A phenylalanine on a helix of the ribosomal silencing factor RsfS stood out in this binding site, its ring lying where the heavy and light chains of an antibody Fv met. Acidic residues preceded it, leucines and an arginine followed it, and a neighboring sheet offered a tryptophan and a valine. The protein came from an unclassified member of the Elusimicrobiota. All structures and binding effects here were model predictions, and experiments might show something different.

Target sequence: MRAGPSFFRKAAVAAARGASAKKADGILVFDLTRSQGSVADYVCVMSGNSSVHLRALREAVEEELDRLELSPVHRDGMGSARWSVLDYGGLMVHILRDEDRDFYSLERLWGDARTVSWKAPRKTGRAGKK

Starting Fv, numbered sequentially along each chain: VH: EVQLVESGGGVVQPGGSLRLSCAASGFTFSQYNMHWVRQAPGKGLEWVSVILYNSGKKYYADSVKGRFSISRDDSKNSLYLQMNSLRTEDTALYYCAKREPLPSPSSSFYSVALDVWGQGTTVTVSS VL: QSVLTQPPSASGTPGQRVTISCSGSSSLFGGNPINWYQQLPGTAPKLLIYSDTDRLSGVPDRFSGSKSGTSASLAISGLQSEDEADYYCAAVDKSHRIVFGGGTKLTVL

Predicted starting complex, target first:
Amino acid sequence: MRAGPSFFRKAAVAAARGASAKKADGILVFDLTRSQGSVADYVCVMSGNSSVHLRALREAVEEELDRLELSPVHRDGMGSARWSVLDYGGLMVHILRDEDRDFYSLERLWGDARTVSWKAPRKTGRAGKK
Amino acid sequence: EVQLVESGGGVVQPGGSLRLSCAASGFTFSQYNMHWVRQAPGKGLEWVSVILYNSGKKYYADSVKGRFSISRDDSKNSLYLQMNSLRTEDTALYYCAKREPLPSPSSSFYSVALDVWGQGTTVTVSS
Amino acid sequence: QSVLTQPPSASGTPGQRVTISCSGSSSLFGGNPINWYQQLPGTAPKLLIYSDTDRLSGVPDRFSGSKSGTSASLAISGLQSEDEADYYCAAVDKSHRIVFGGGTKLTVL
């Protein structure tokens, strides 16, 4: 039985935060739960500047989602050093080079979808409880 | 209805210059990557150039790099190709083409698909 | 230089199945989707198949695409006289350039 969209929203946020800690470029989370014909509920897109950076992003995402007991199907485009996809069913995570992201205009596929706010609220002295 | 109409073709001597135009209608031109593709008489298709809508980056075939310049004017829904230092081998029908981000139910990866083409404008380079 | 190789011609009779091949280097085929275009005589090309196997809306299901290793194929079943056209495969190389095959002229006998 597939987990519901609210679980995959949580997974997408966790993936985005993990990637942010590794300095991913341009992290976007698209909400496809209102989109016709979509297989995934959410898509997370991010980019980096080298093959080493892309590997670090992939590992960070995998580590966060392993804590949620999610394991991906790995898919690669243009060779694994330039574009990786982690397919969790209800969530897809795209990790690619900055220049390939621009060339393929990947976000255009989901240009009409709403985005998900994934950044944690900043802690202030008044709102800093766990 | 999406339409692309090329113009500006003609006959020119080797070493000459020509500027092609492509008028777009039926879609929000400023949100699409645009391409030029050419076809020499009796020959196959040869990709020439692309201009990206977001970054404005331009890519060229090796055969035209340094001689051709792609540009766009989003306020006029128009794509251009400035062709300098023309050679006889540049003789071709020049097509304007629109790239469409197409959903793929069978793939996680995005292809570069040219879904709408104009009818082309003919460039003849001869002495 | 990246090259996609197609046979220059193919033929069949109405009702037959015909296959048009497209081959290239492993670097061009490795993870790069293949598209197919049809060009009817005297007209601009039009997209048939994208992402190896996906038909554009309105393309009959008798057109199908496949890819394996360093080869891709366009198959046309139930061949009809209106299928007489030139067919091109295409891919994007690592330098962000579209590479077209040389084209295959399909004759319906």

At the start, target Phe103 was surrounded by heavy-chain Leu52, Tyr59 and Val112 and light-chain Val92 and His96. The heavy-chain CDR3 reached past target Leu106 and Leu109 to Trp83 and Val85 on the sheet. Each mutant was compared with the incumbent, the best design up to that point.

The first mutant changed heavy-chain Tyr110 to Pro and light-chain His96 to Phe, and its predicted affinity was higher. Pro110 kept the tyrosine's contacts with target Leu106 and Leu109 and added Trp83. In the light-chain CDR3, Phe96 gave up a hydrogen bond to target Asp100 but lay against Glu99, Asp100 and Phe103. Closer nonpolar packing probably outweighed the lost bond, though neither change could be credited alone. This mutant became the incumbent.

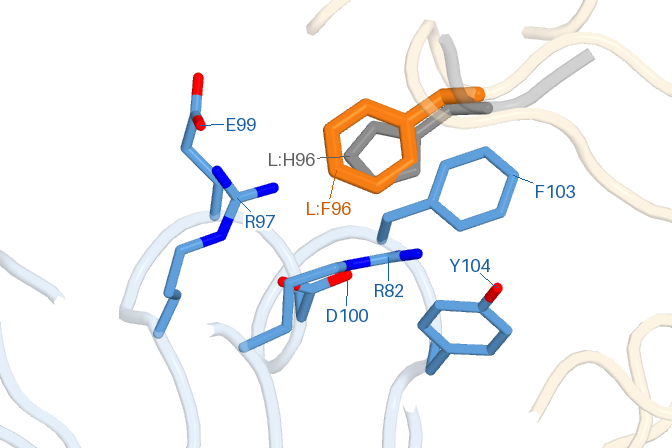
Light-chain His96 to Phe, with the old side chain gray, the new one orange, and target residues including Glu99, Asp100 and Phe103 blue. The close-ups each come from a single predicted structure, whose polar contacts are dashed; some don't hold up in repeat predictions, and the text doesn't count them.

Changing heavy-chain Ser55 to Gly and light-chain Gly30 to Ala lowered predicted affinity. Ser55, in CDR2, had hydrogen-bonded to target Asp102, and glycine had no hydroxyl to offer. Light-chain position 30 only grazed target Met78 with either residue, so the missing bond was the likelier cause.

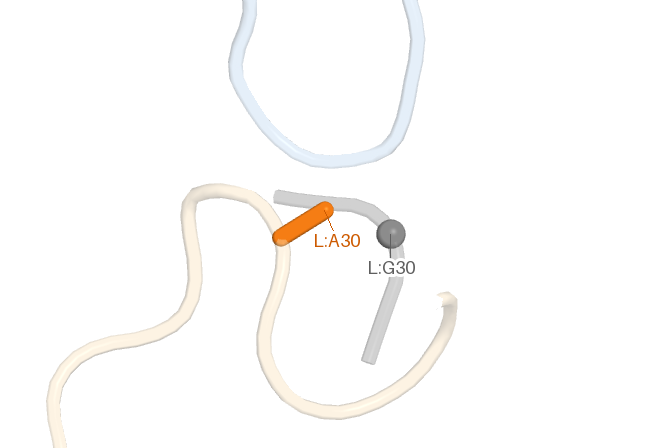
Light-chain Gly30 to Ala, with no target residue near enough to be drawn.

With heavy-chain Asn54 changed to Lys and Pro101 to Val, predicted affinity rose. The asparagine had merely brushed target Asp102, whereas the longer, positive lysine formed a salt bridge with Glu107. Val101 touched both target Arg108 and Leu109, where the incumbent's proline had rested on Arg108 alone. Next door, heavy-chain Glu100 gained a salt bridge to Arg108. Better charge pairing along the helix was a plausible reason, and both changes were kept.

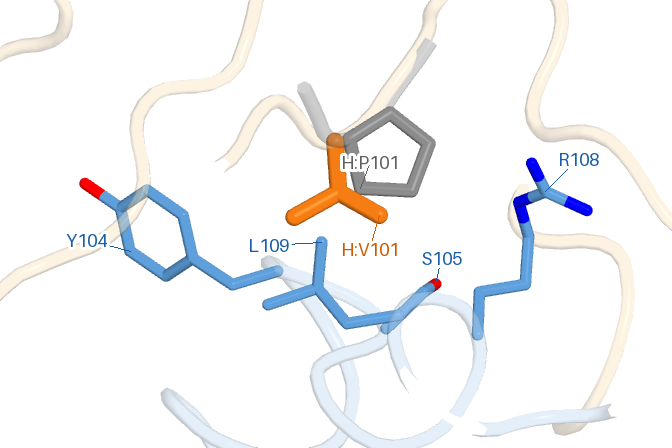
Heavy-chain Pro101 to Val beside target Tyr104, Ser105, Arg108 and Leu109.

Heavy-chain Arg99 to Met, together with light-chain Gly31 to Lys, gave higher predicted affinity. Methionine stayed against target Phe103 but lost the arginine's hydrogen bond to its backbone; an uncharged chain may have been easier to bury there. Lys31 only skimmed target Ser80. Elsewhere, light-chain Lys94 gained a backbone hydrogen bond with target Arg82, while heavy-chain Tyr32 and Asn33 lost bonds to target Arg108 and Ser105, respectively. These trades did not clearly explain the gain. The mutant took over as incumbent.

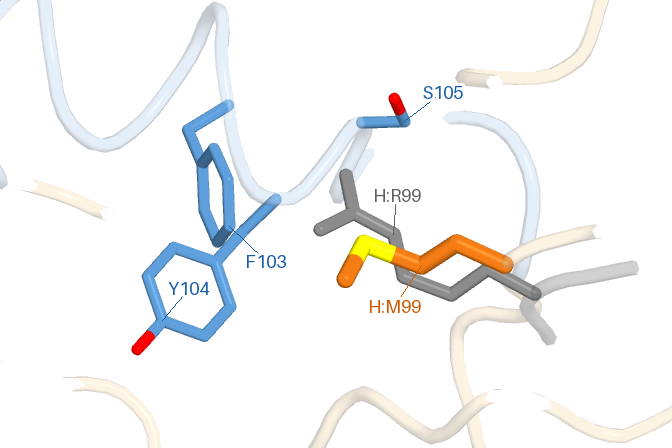
Heavy-chain Arg99 to Met near target Phe103, Tyr104 and Ser105.

Changing heavy-chain Tyr32 to Trp and Tyr53 to Lys left predicted affinity lower. The tryptophan, in CDR1, leaned on target Arg108 as the tyrosine had, and Lys53 replaced packing on Ser105 with a hydrogen bond. However, the salt bridges of heavy-chain Lys54 and Glu100 disappeared. A bulkier ring or an added positive charge near Arg108 may have unsettled that area.

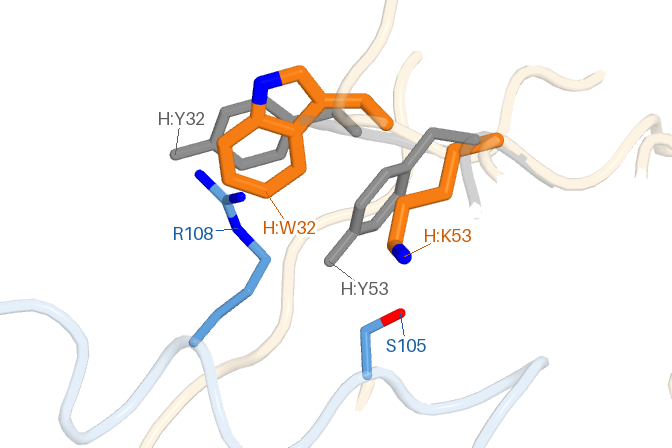
Heavy-chain Tyr53 to Lys and Tyr32 to Trp, with target Ser105 and Arg108.

Heavy-chain Ser108 to Pro and Phe109 to Met left predicted affinity about the same. Proline could not keep the serine's hydrogen bond to target Asp76, but it stayed against Asp76 and Val85 and reached Met92. Met109 held on to target Trp83 and Val85, trading Asp76 and Ser84 for Gly77 and Met78. The sheet seemed to accept either nonpolar covering, and the incumbent stayed.

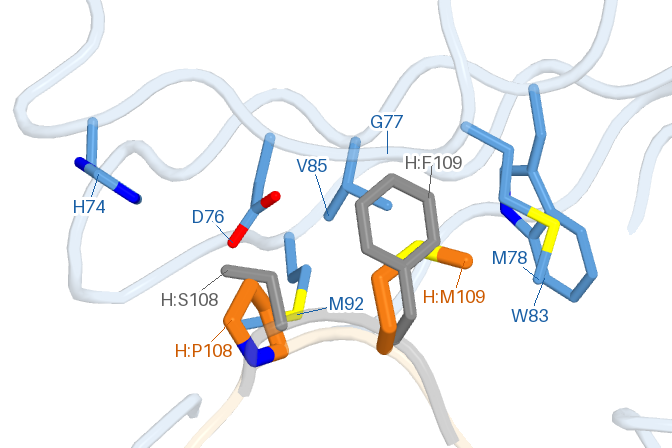
Heavy-chain Phe109 to Met and Ser108 to Pro among target Asp76, Met78, Trp83, Val85 and Met92.

A mutant carrying heavy-chain Phe109 to Tyr and Pro110 to Leu had lower predicted affinity. Leu110 touched the same target residues as the proline, but Tyr109 lost Trp83, Ser84 and Val85, keeping only Asp76. Heavy-chain Ser108 also came away from the sheet. Either the added hydroxyl fitted poorly on this nonpolar patch, or the loop had needed proline to hold its shape.

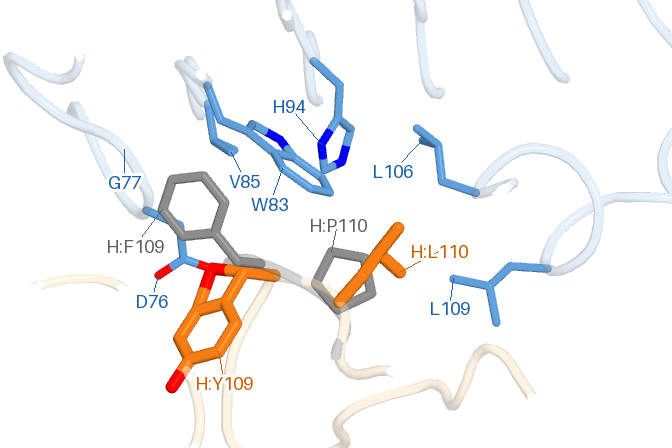
Heavy-chain Phe109 to Tyr and Pro110 to Leu, with target Asp76, Trp83, Val85, Leu106 and Leu109.

Pairing heavy-chain Ser108 to Pro with light-chain Lys94 to Ser made no appreciable difference to predicted affinity. The proline lay on target Arg75 and Val85 with no bond to Asp76, and Ser94 retained only a faint contact with target Arg82. Heavy-chain Tyr53 picked up a hydrogen bond to target Arg108. The lost bonds were apparently minor or compensated, and neither change was adopted.

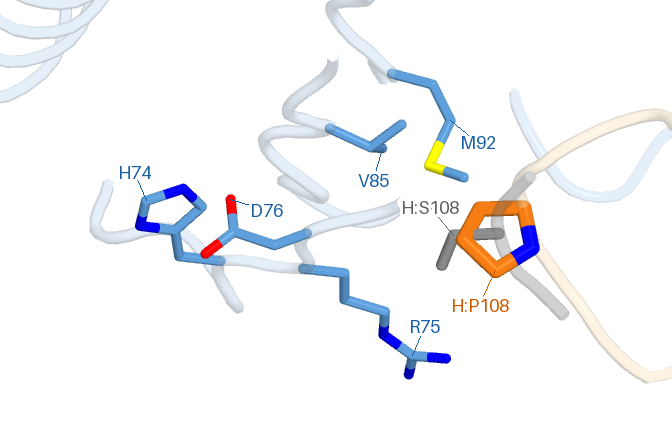
Heavy-chain Ser108 to Pro near target Arg75, Asp76 and Val85.

When heavy-chain Val101 became Trp and Leu102 became Met, predicted affinity fell. The tryptophan lay against target Tyr104 instead of Arg108 and Leu109, and the salt bridge from heavy-chain Glu100 to Arg108 broke. Met102 lost the leucine's marginal contact with target Leu109. The indole was probably too large for the space that valine had filled.

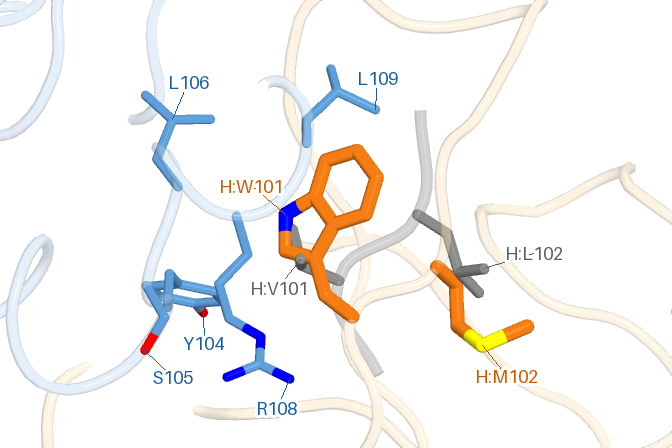
Heavy-chain Val101 to Trp and Leu102 to Met, with target Tyr104, Arg108 and Leu109.

Heavy-chain Tyr53 to Arg with Ser55 to Leu lowered predicted affinity. Arg53 hydrogen-bonded to target Ser105 but brought its positive charge close to Arg108. Leu55 could not bond to target Asp102, and heavy-chain Lys54 lost its salt bridge. Both repulsion and the missing polar contacts could have contributed.

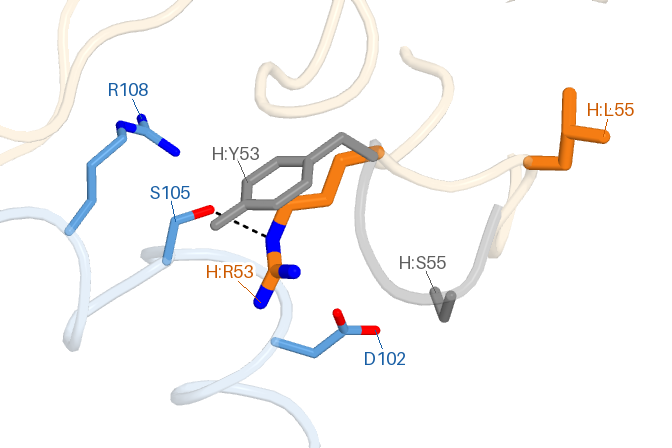
Heavy-chain Tyr53 to Arg and Ser55 to Leu facing target Asp102, Ser105 and Arg108.

Returning heavy-chain Lys54 to Asn and Val101 to Pro produced lower predicted affinity. The salt bridge with target Glu107 vanished, and the proline touched Leu109 but not Arg108. This agreed with the earlier gain from the same pair, still without showing which change mattered more.

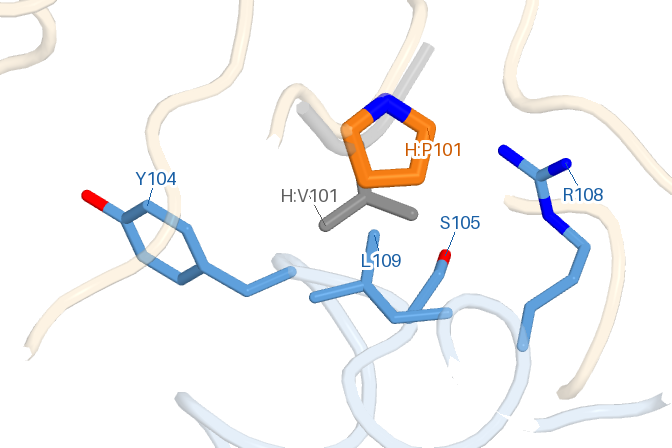
Heavy-chain Val101 to Pro beside target Arg108 and Leu109.

The combination of heavy-chain Lys57 to His and Pro110 to Met came out lower in predicted affinity. Position 57 stayed at the fringe of target Asp102. Met110 kept target Trp83 and Leu109 but exchanged Leu106 for Trp110, and heavy-chain Val101 and Ser108 lost contacts as well. As with leucine, a flexible side chain in place of the proline may have loosened the loop.

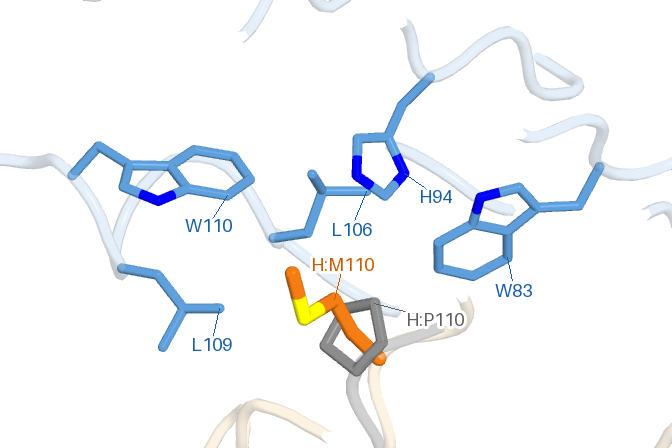
Heavy-chain Pro110 to Met among target Trp83, Leu106, Leu109 and Trp110.

After heavy-chain Tyr53 to Gly and Ser108 to Pro, predicted affinity was essentially unchanged. Glycine lost the contact with target Ser105, and proline kept only Val85. Even the salt bridge from heavy-chain Lys54 was absent, which cautioned against treating it as indispensable. The tyrosine ring seemed unnecessary, so any harm from lysine or arginine there more likely came from their charge. The incumbent was retained.

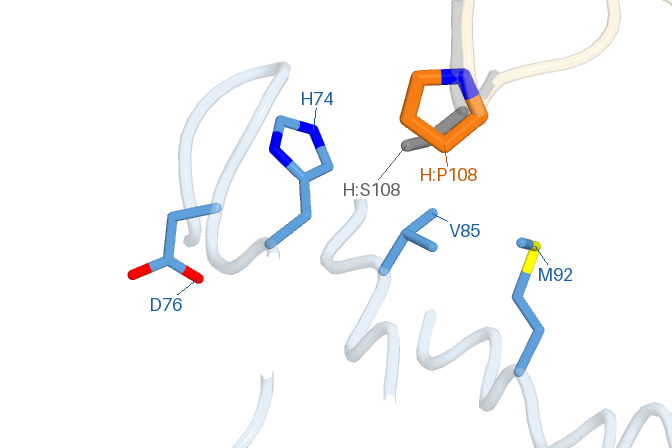
Heavy-chain Ser108 to Pro, with target His74, Asp76, Val85 and Met92.

Changing heavy-chain Ser55 to Asp and Leu102 to Ile resulted in lower predicted affinity. Ile102 grazed target Leu109 just as leucine had. Asp55, however, replaced the hydrogen bond to target Asp102 with a close approach of like charges, the probable source of the drop.

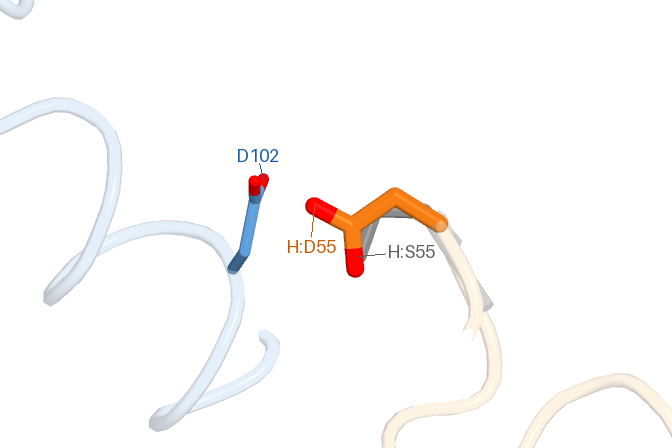
Heavy-chain Ser55 to Asp next to target Asp102.

The best design overall was the fourth mutant, which carried heavy-chain Lys54, Met99, Val101 and Pro110 and light-chain Lys31 and Phe96. Its predicted affinity was far higher than that of the starting Fv, and its interface was modelled with confidence.

Final sequence: VH: EVQLVESGGGVVQPGGSLRLSCAASGFTFSQYNMHWVRQAPGKGLEWVSVILYKSGKKYYADSVKGRFSISRDDSKNSLYLQMNSLRTEDTALYYCAKMEVLPSPSSSFPSVALDVWGQGTTVTVSS VL: QSVLTQPPSASGTPGQRVTISCSGSSSLFGKNPINWYQQLPGTAPKLLIYSDTDRLSGVPDRFSGSKSGTSASLAISGLQSEDEADYYCAAVDKSFRIVFGGGTKLTVL

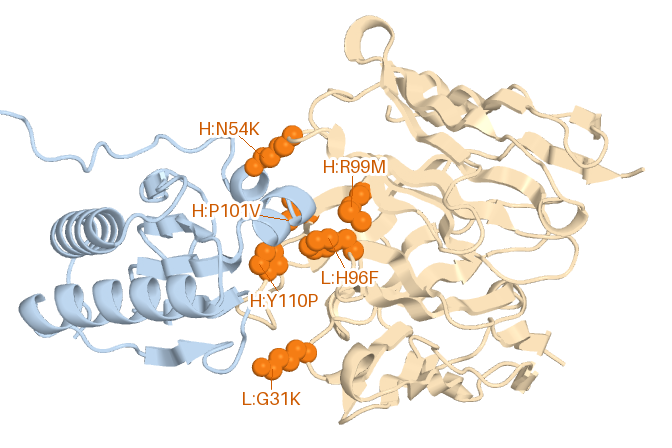
The whole final complex, with the target pale blue, the binder pale orange, and side chains that differ from the start as orange spheres.

Taken together, the predictions favored a nonpolar enclosure for target Phe103, supplied by heavy-chain Leu52 and Met99 and light-chain Val92 and Phe96. They also favored covering target Trp83, Val85, Leu106 and Leu109 with the heavy-chain CDR3, using Phe or Met at 109, proline at 110 and a compact valine at 101. Around these patches, the preferred design set heavy-chain Ser55 against target Asp102, Lys54 against Glu107 and Glu100 against Arg108, while heavy-chain position 108 tolerated either serine or proline.

Because changes came in pairs, these preferences remained inferences. On the heavy chain, the predictions argued against replacing Ser55, especially with an acid, and against a positive charge at 53, a bulky ring at 101, and tyrosine at 109 or a flexible side chain in place of Pro110.